# Mutating a minibinder against UPF0145 protein lp_2083

The starting design is an 81-residue minibinder that lays its β-strands against those of its target, the UPF0145 protein lp_2083 from Lactobacillales.

Target sequence: MTQLLVTTTENIPGHPYEVIGEVFGLTTQSKNLVRNIGAGLKGLVGGEIKDYTKMLEESRDVAVNRLRDNASAMGADAVVMMRFDTGSISQDMQSVAAYGTAVRFITEDLTTDNA

Starting sequence: SPRLVRFLVVLADGRRLLVVVLIRDSGVSYAIFPLDDEDRPEVSGRLPARPDDSLDEIAERVREALAARGIRDVEISQVSN

Predicted starting complex, target first:
Amino acid sequence: MTQLLVTTTENIPGHPYEVIGEVFGLTTQSKNLVRNIGAGLKGLVGGEIKDYTKMLEESRDVAVNRLRDNASAMGADAVVMMRFDTGSISQDMQSVAAYGTAVRFITEDLTTDNA
Amino acid sequence: SPRLVRFLVVLADGRRLLVVVLIRDSGVSYAIFPLDDEDRPEVSGRLPARPDDSLDEIAERVREALAARGIRDVEISQVSN
Repeated sequence: MTQLLVTTTENIPGHPYEVIGEVFGLTTQSKNLVRNIGAGLKGLVGGEIKDYTKMLEESRDVAVNRLRDNASAMGADAVVMMRFDTGSISQDMQSVAAYGTAVRFITEDLTTDNA
Repeated sequence: SPRLVRFLVVLADGRRLLVVVLIRDSGVSYAIFPLDDEDRPEVSGRLPARPDDSLDEIAERVREALAARGIRDVEISQVSN
């Protein structure tokens, strides 16, 4: 189905917009899982890389979906200039943040009878 | 370019919040993410801070924003990347 558009670009061709505000989506993950993947797969370099990549992809997907839900709750039509940021929360946890600008499309008023 | 800073907030009852602060030339925004509550709605707002404020000054603005939302008696620490 139809998902709220999330793009890394500033413009959406054919859709002028007004800014509603900043929107975020966050997920958290254990640093111990990351270290254990590296330690447990030391002899399987390809497997280690693939498992780590999959973990990052799942975290990013969750963060974007949460950002999308939050933008929808704000009444947004899209999110522009979306970026990811990964950072520590503690020695044992890290976060993946998706953030961007929630926008509402400006519909040109084509009705002449508003007067 | 935008800069994102994280603060770990520990409430008196031991629950934790992550406050994410987005610093841009146009202003400073924040969002509050409960870490220990599965259905807590995320809240966000503007922080009365300037983009060139120090991280200590931004942490104080975060404390004030939490207090305005009824969240007091917290321990705030900046978390590093």

The binder's V20, L22, A31 and F33 gather around target F24, while its L4, L18 and V79 cover other parts of the sheet. Among the polar contacts, binder R6 pairs with target D85, and binder R24 with target E22.

Nothing here has been tested at the bench: all structures and binding effects are a model's predictions. Each mutant is made from the best design so far, the incumbent, and compared with it.

## L to R at position 4

Binder L4, on the first strand, rests against target D85 and Y99. What does arginine do there?

Result: Computed binding goes down sharply, and the mutant cannot be placed reliably. Although arginine could pair with the aspartate, the site seems to prefer a nonpolar side chain.

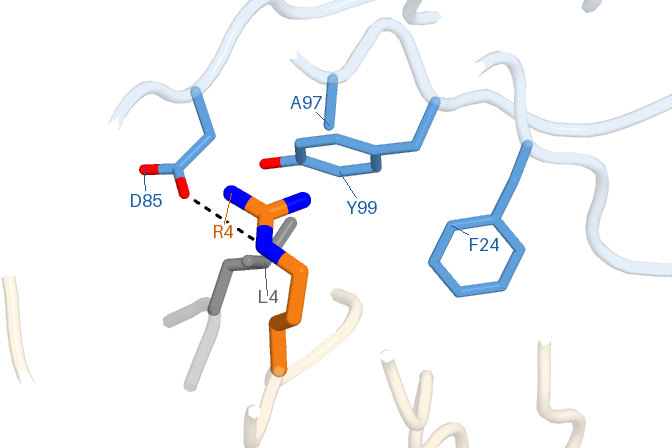
L to R at position 4, with the old side chain gray, the new one orange, and target F24, D85, A97 and Y99 blue. Each close-up shows one of several predicted models, with close polar atoms joined by dashes; the text counts only contacts that most of the models share.

## L to M at position 22

On the second strand, binder L22 touches target E22, F24 and Y99. How does methionine compare?

Result: Computed binding drops steeply, leaving no trustworthy pose. Methionine is also hydrophobic, so leucine's branched shape probably matters.

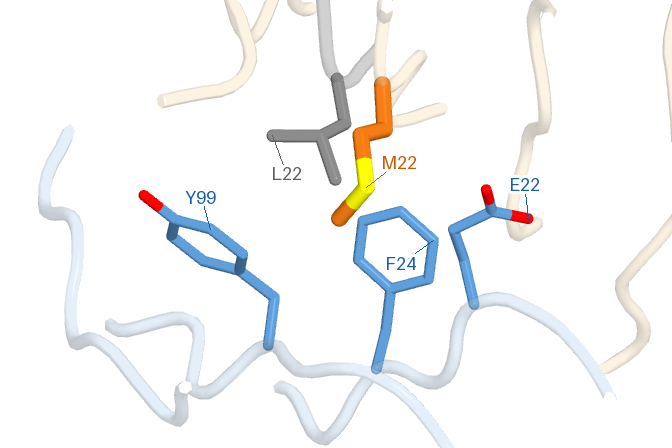
L to M at position 22, beside target E22, F24 and Y99.

## L to A at position 22

What happens when alanine replaces the same leucine against target E22, F24 and Y99?

Result: The loss in computed binding is large, and the binder's placement becomes uncertain. A lone methyl group likely leaves a gap beside the target's aromatic rings.

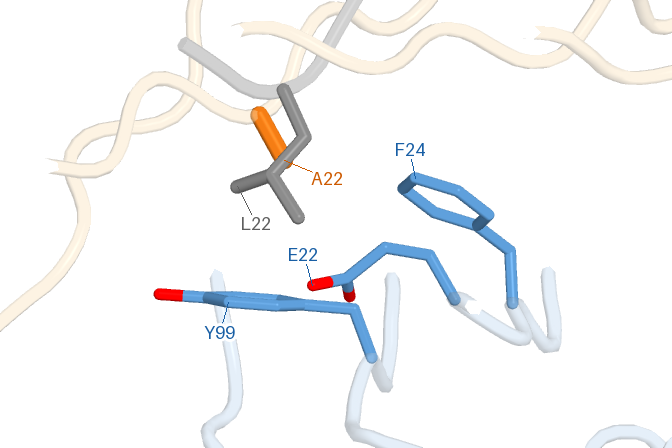
L to A at position 22, near target E22, F24 and Y99.

## E to T at position 38

Binder E38 lies in a loop and makes no lasting contact with the target. Does threonine change anything?

Result: Computed binding goes up, and this mutant becomes the incumbent. T38 hydrogen-bonds to target R66 and the backbone of target L26. Binder D39 gains a salt bridge to R66 and binder V20 reaches L26, while binder E42 loses its hydrogen bond to target N70. Shedding the long, charged glutamate may let the loop settle, so the new bonds need not be the cause.

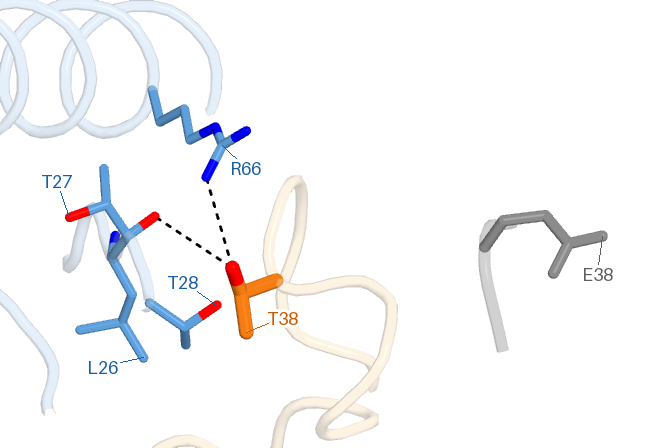
E to T at position 38, with the old binder overlaid on the new pose beside target L26, T27, T28 and R66.

## R to N at position 6

Binder R6, on the first strand, forms a salt bridge with target D85, hydrogen-bonds to its backbone and to target S95, and touches target G87. How does asparagine fare?

Result: Computed binding goes down. N6 keeps the S95 bond and finds the backbone of target S88, but loses D85 and G87. It probably lacks the reach and charge that the aspartate calls for.

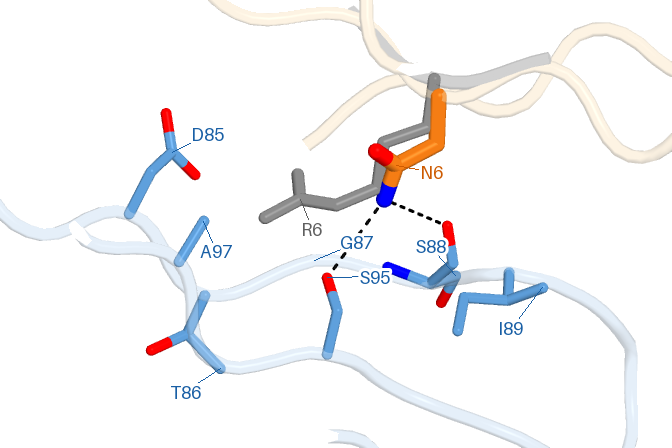
R to N at position 6, with target residues including D85, G87, S88 and S95.

## L to M at position 22, alongside T38

With binder T38 in place, L22 still meets target E22, F24 and Y99. What does methionine do in this setting?

Result: Again computed binding falls a long way, with no dependable pose. The altered loop apparently cannot offset a more flexible side chain here.

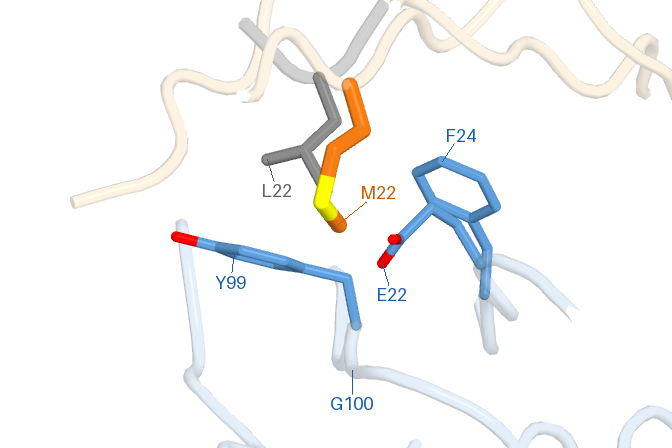
L to M at position 22, beside target E22, F24, Y99 and G100.

## L to W at position 22

Tryptophan offers target E22, F24 and Y99 more surface than binder L22 does. Which way does the prediction move?

Result: Far down goes computed binding. W22 retains those neighbors and adds target G100 and T101, but binder V20 leaves target L26. The bulky ring may disturb how the sheets fit together.

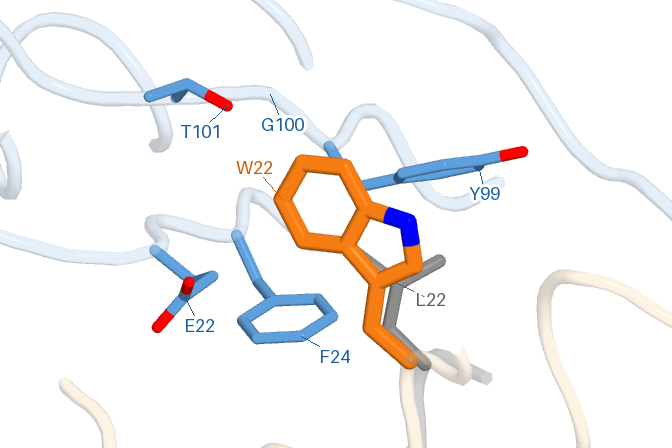
L to W at position 22, among target E22, F24, Y99, G100 and T101.

## L to F at position 22

What if phenylalanine, a smaller aromatic, takes over from binder L22 against target E22, F24 and Y99?

Result: Computed binding declines heavily, and no convincing arrangement emerges. A flat, rigid ring plausibly fits this space poorly, even with aromatic neighbors.

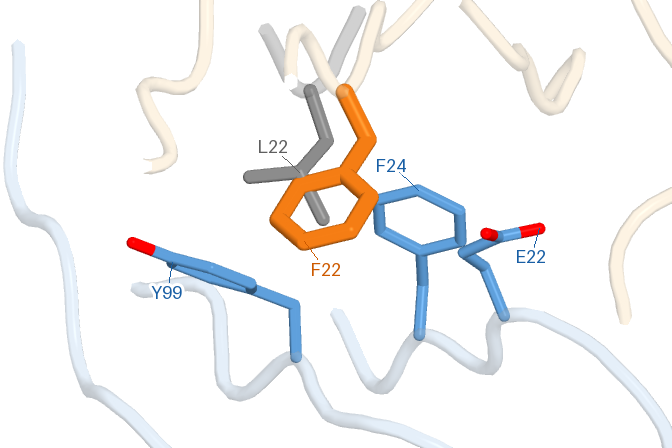
L to F at position 22, next to target E22, F24 and Y99.

## S to T at position 29

Binder S29, on the third strand, lies against target E22 and hydrogen-bonds to it. What follows from threonine's extra methyl group?

Result: A large fall in computed binding. T29 only grazes target E22 and F24, binder R46 loses a salt bridge to E22, and binder V20 parts from target L26. Branching near the backbone may crowd this spot.

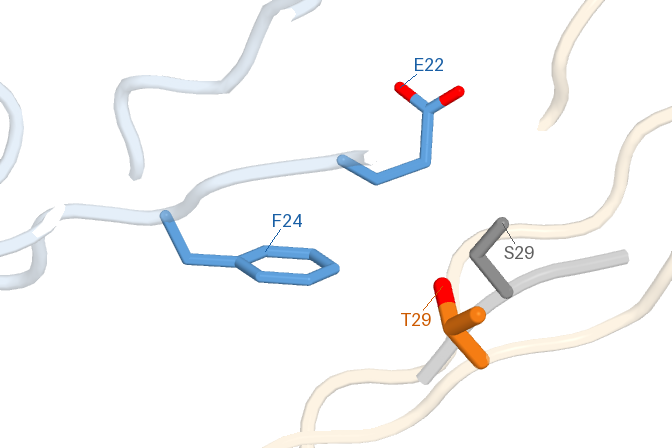
S to T at position 29, with target E22 and F24.

## V to I at position 79

On the fifth strand, binder V79 leans on target S88 and I89. Does the larger isoleucine make a difference?

Result: Computed binding holds about level, and the incumbent keeps valine. I79 touches the same residues, suggesting that the added carbon fits but contributes little.

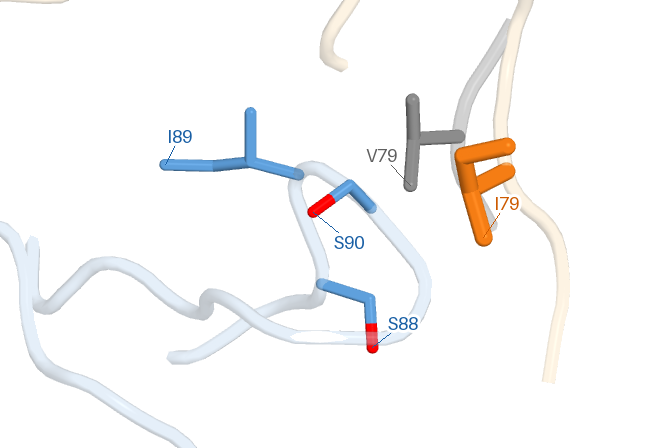
V to I at position 79, near target S88, I89 and S90.

## L to I at position 22

Binder L22 sits against target E22, F24 and Y99. How does its isomer, isoleucine, perform?

Result: Computed binding goes down markedly, and the pose is unresolved. Since size is unchanged, the position of the branch is the likely cause.

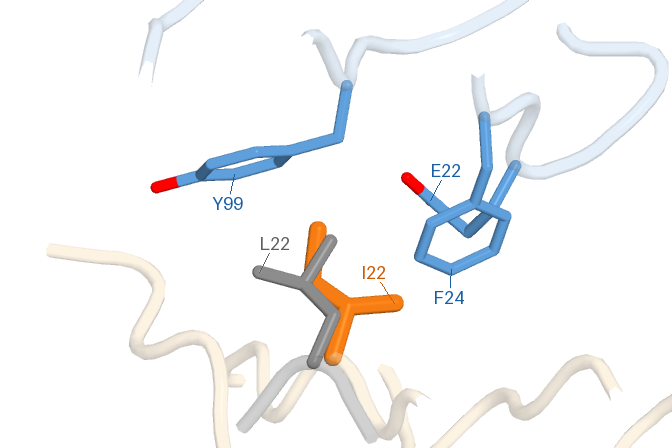
L to I at position 22, facing target E22, F24 and Y99.

## L to H at position 4

In the incumbent, binder L4 contacts target F24 as well as D85 and Y99. What is the effect of histidine?

Result: This mutation sends computed binding far down, without a reliable pose. As with arginine, a polar group seems ill suited to packing against these rings.

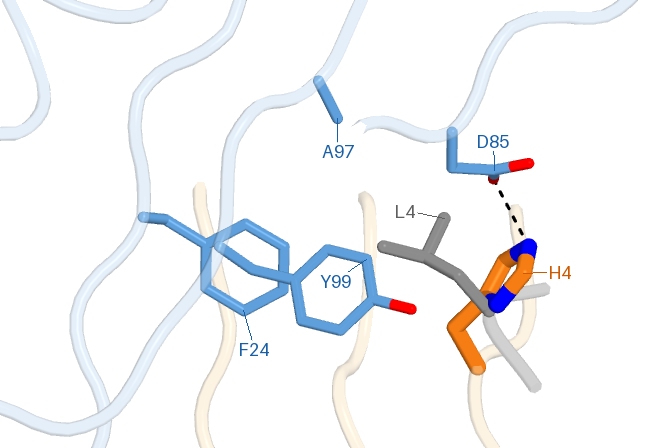
L to H at position 4, with target F24, D85, A97 and Y99.

## T to N at position 38

Binder T38 hydrogen-bonds to target R66 and the backbone of target L26. What happens with asparagine in the loop?

Result: Computed binding barely moves, so threonine stays. N38 has no stable target partner, binder D39 loses R66 and binder V20 loses L26, while binder R6 adds packing against target D85. Threonine's bonds thus look dispensable, and the earlier gain may owe more to removing glutamate.

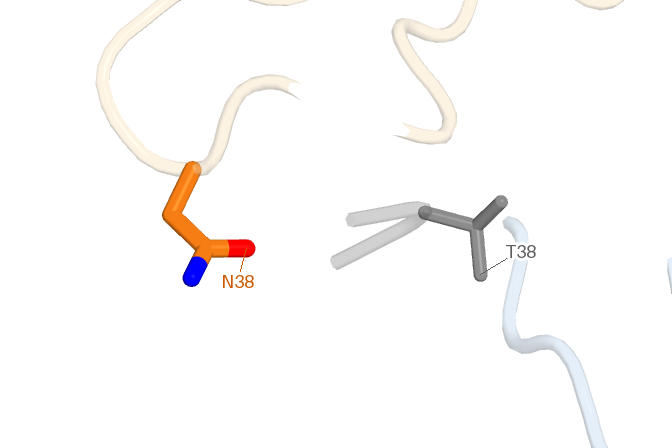
T to N at position 38, with the old binder overlaid on the new pose and no target residue near enough to draw.

## S to N at position 29

Binder S29 touches and hydrogen-bonds to target E22. How does asparagine's amide serve instead?

Result: There is little change in computed binding, and serine is retained. N29 touches E22 without the hydrogen bond, and binder R6 adds packing on target D85. Binder V20, D39 and R46 lose their links to target L26, R66 and E22, respectively. Threonine shares several of these losses, which points to its shape as the likelier problem.

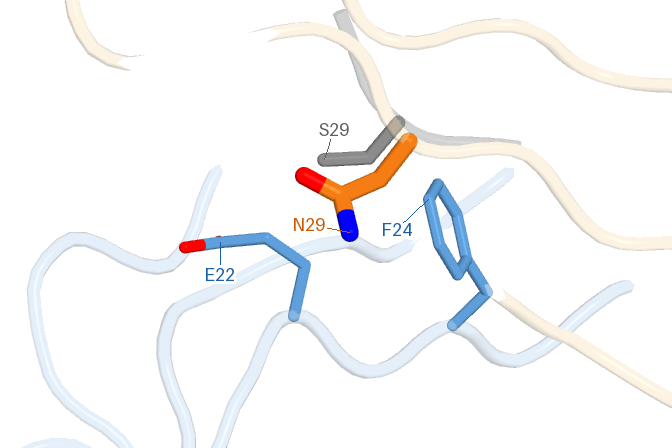
S to N at position 29, beside target E22 and F24.

## D to N at position 39

Binder D39, in the loop, forms a salt bridge with target R66. What does its neutral counterpart do?

Result: Computed binding rises, and N39 joins T38 in the incumbent. N39 hydrogen-bonds to R66, and binder S80 gains a backbone-to-backbone hydrogen bond with target S88. Target E22 loses its hydrogen bond to binder S29 and its salt bridge to binder R46. An amide may cost less to withdraw from water than a carboxylate, though the backbone pairing could also contribute.

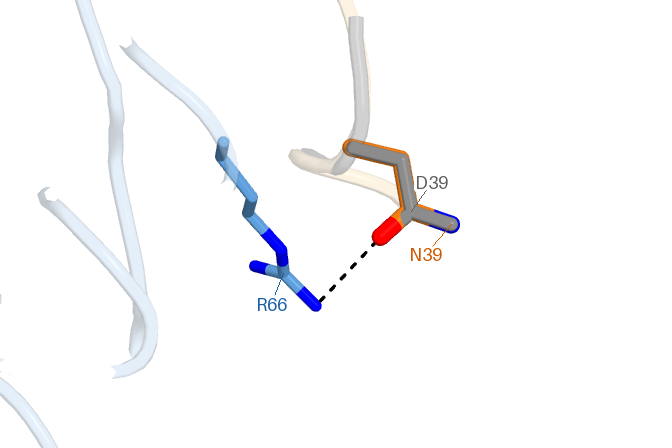
D to N at position 39, with target R66.

## V to L at position 20

Binder V20, on the second strand, contacts target F24 and L26. How does the longer leucine fare?

Result: Computed binding goes up, and L20 is carried forward. It touches F24 but not L26. Binder L4 also leaves F24, and binder T38 loses its bond to the L26 backbone. These losses do not explain the gain; perhaps leucine fits the ring more snugly.

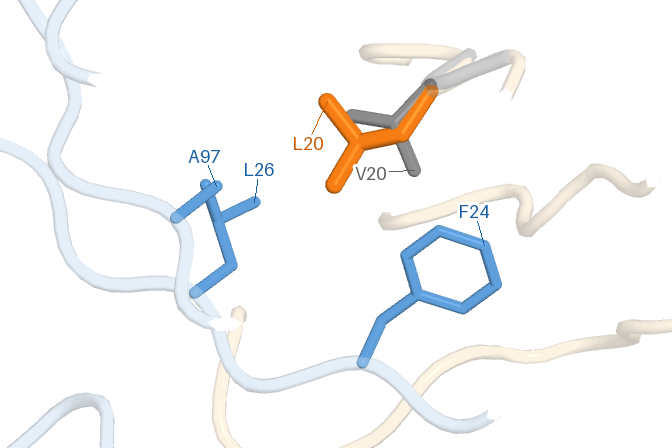
V to L at position 20, near target F24, L26 and A97.

## L to I at position 22, alongside L20

The incumbent now carries L20, T38 and N39, with L22 still against target E22, F24 and Y99. What does isoleucine do here?

Result: Computed binding goes down, so leucine stays. I22 keeps the same neighbors, but binder R6 loses its hydrogen bond to the backbone of target D85. The shifted branch may nudge the sheet out of alignment.

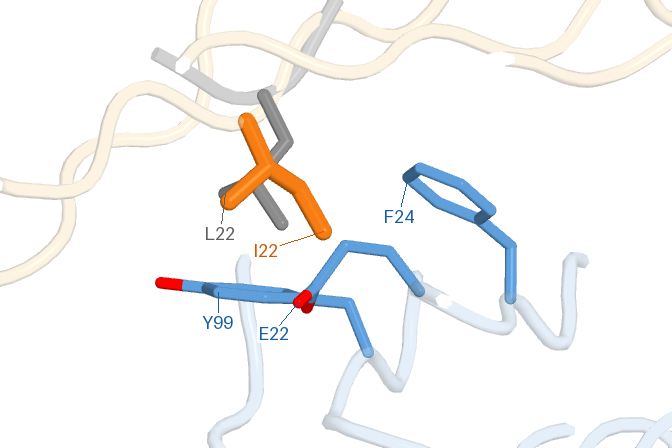
L to I at position 22, against target E22, F24 and Y99.

## F to M at position 33

Binder F33, on the third strand, lies across target F24 and L26. What comes of exchanging its ring for methionine?

Result: Computed binding drops a great deal. M33 touches target L26 and T27 but leaves F24. Binder L20 and A31 pick up L26 as binder L18 loses it, and binder T38 gains a backbone hydrogen bond to target R66. Binder P2 leaves target Y99, and binder R6 loses the backbone of target D85. Such widespread shifts suggest that the ring helps seat the whole binder.

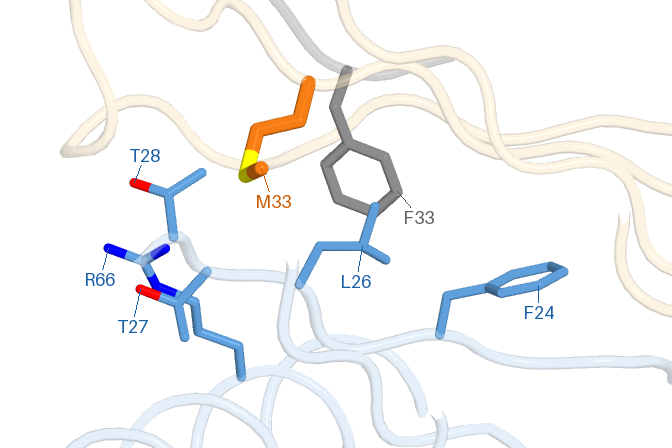
F to M at position 33, with target F24, L26, T27, T28 and R66.

## What the target wants from a binder

The best design combines E to T at position 38, D to N at position 39 and V to L at position 20. Its computed binding is far above that of the start, and its interface is predicted with confidence.

Final sequence: SPRLVRFLVVLADGRRLLVLVLIRDSGVSYAIFPLDDTNRPEVSGRLPARPDDSLDEIAERVREALAARGIRDVEISQVSN

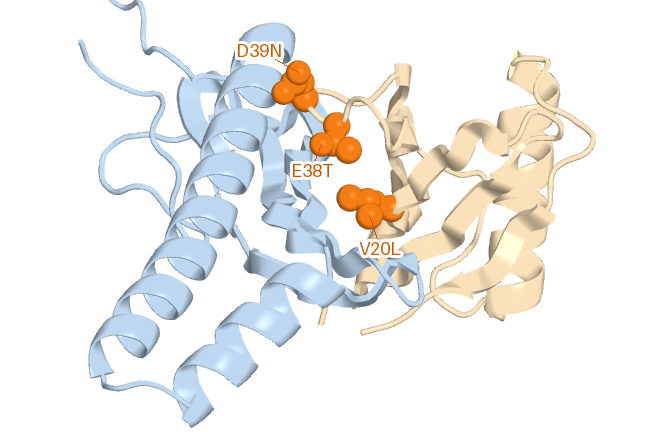
The final complex, with the target pale blue, the binder pale orange and the side chains changed from the start as orange spheres.

The predictions favor a closely fitted hydrophobic surface over target F24, L26 and Y99. On the binder, that means leucine at positions 4, 20 and 22 and phenylalanine at 33. Position 22 is especially selective, as the smaller, larger and differently shaped replacements all lower computed binding. Polar residues at 4 and methionine at 33 are also disfavored.

Around this core, the predictions favor arginine at binder position 6 to reach target D85, and neutral polar residues over acidic ones at 38 and 39, despite the positive charge of target R66. Binder position 29 accepts serine or asparagine but not threonine, while 79 takes valine or isoleucine. Added contacts alone are a poor guide: computed binding here seems to depend more on how well each side chain fits.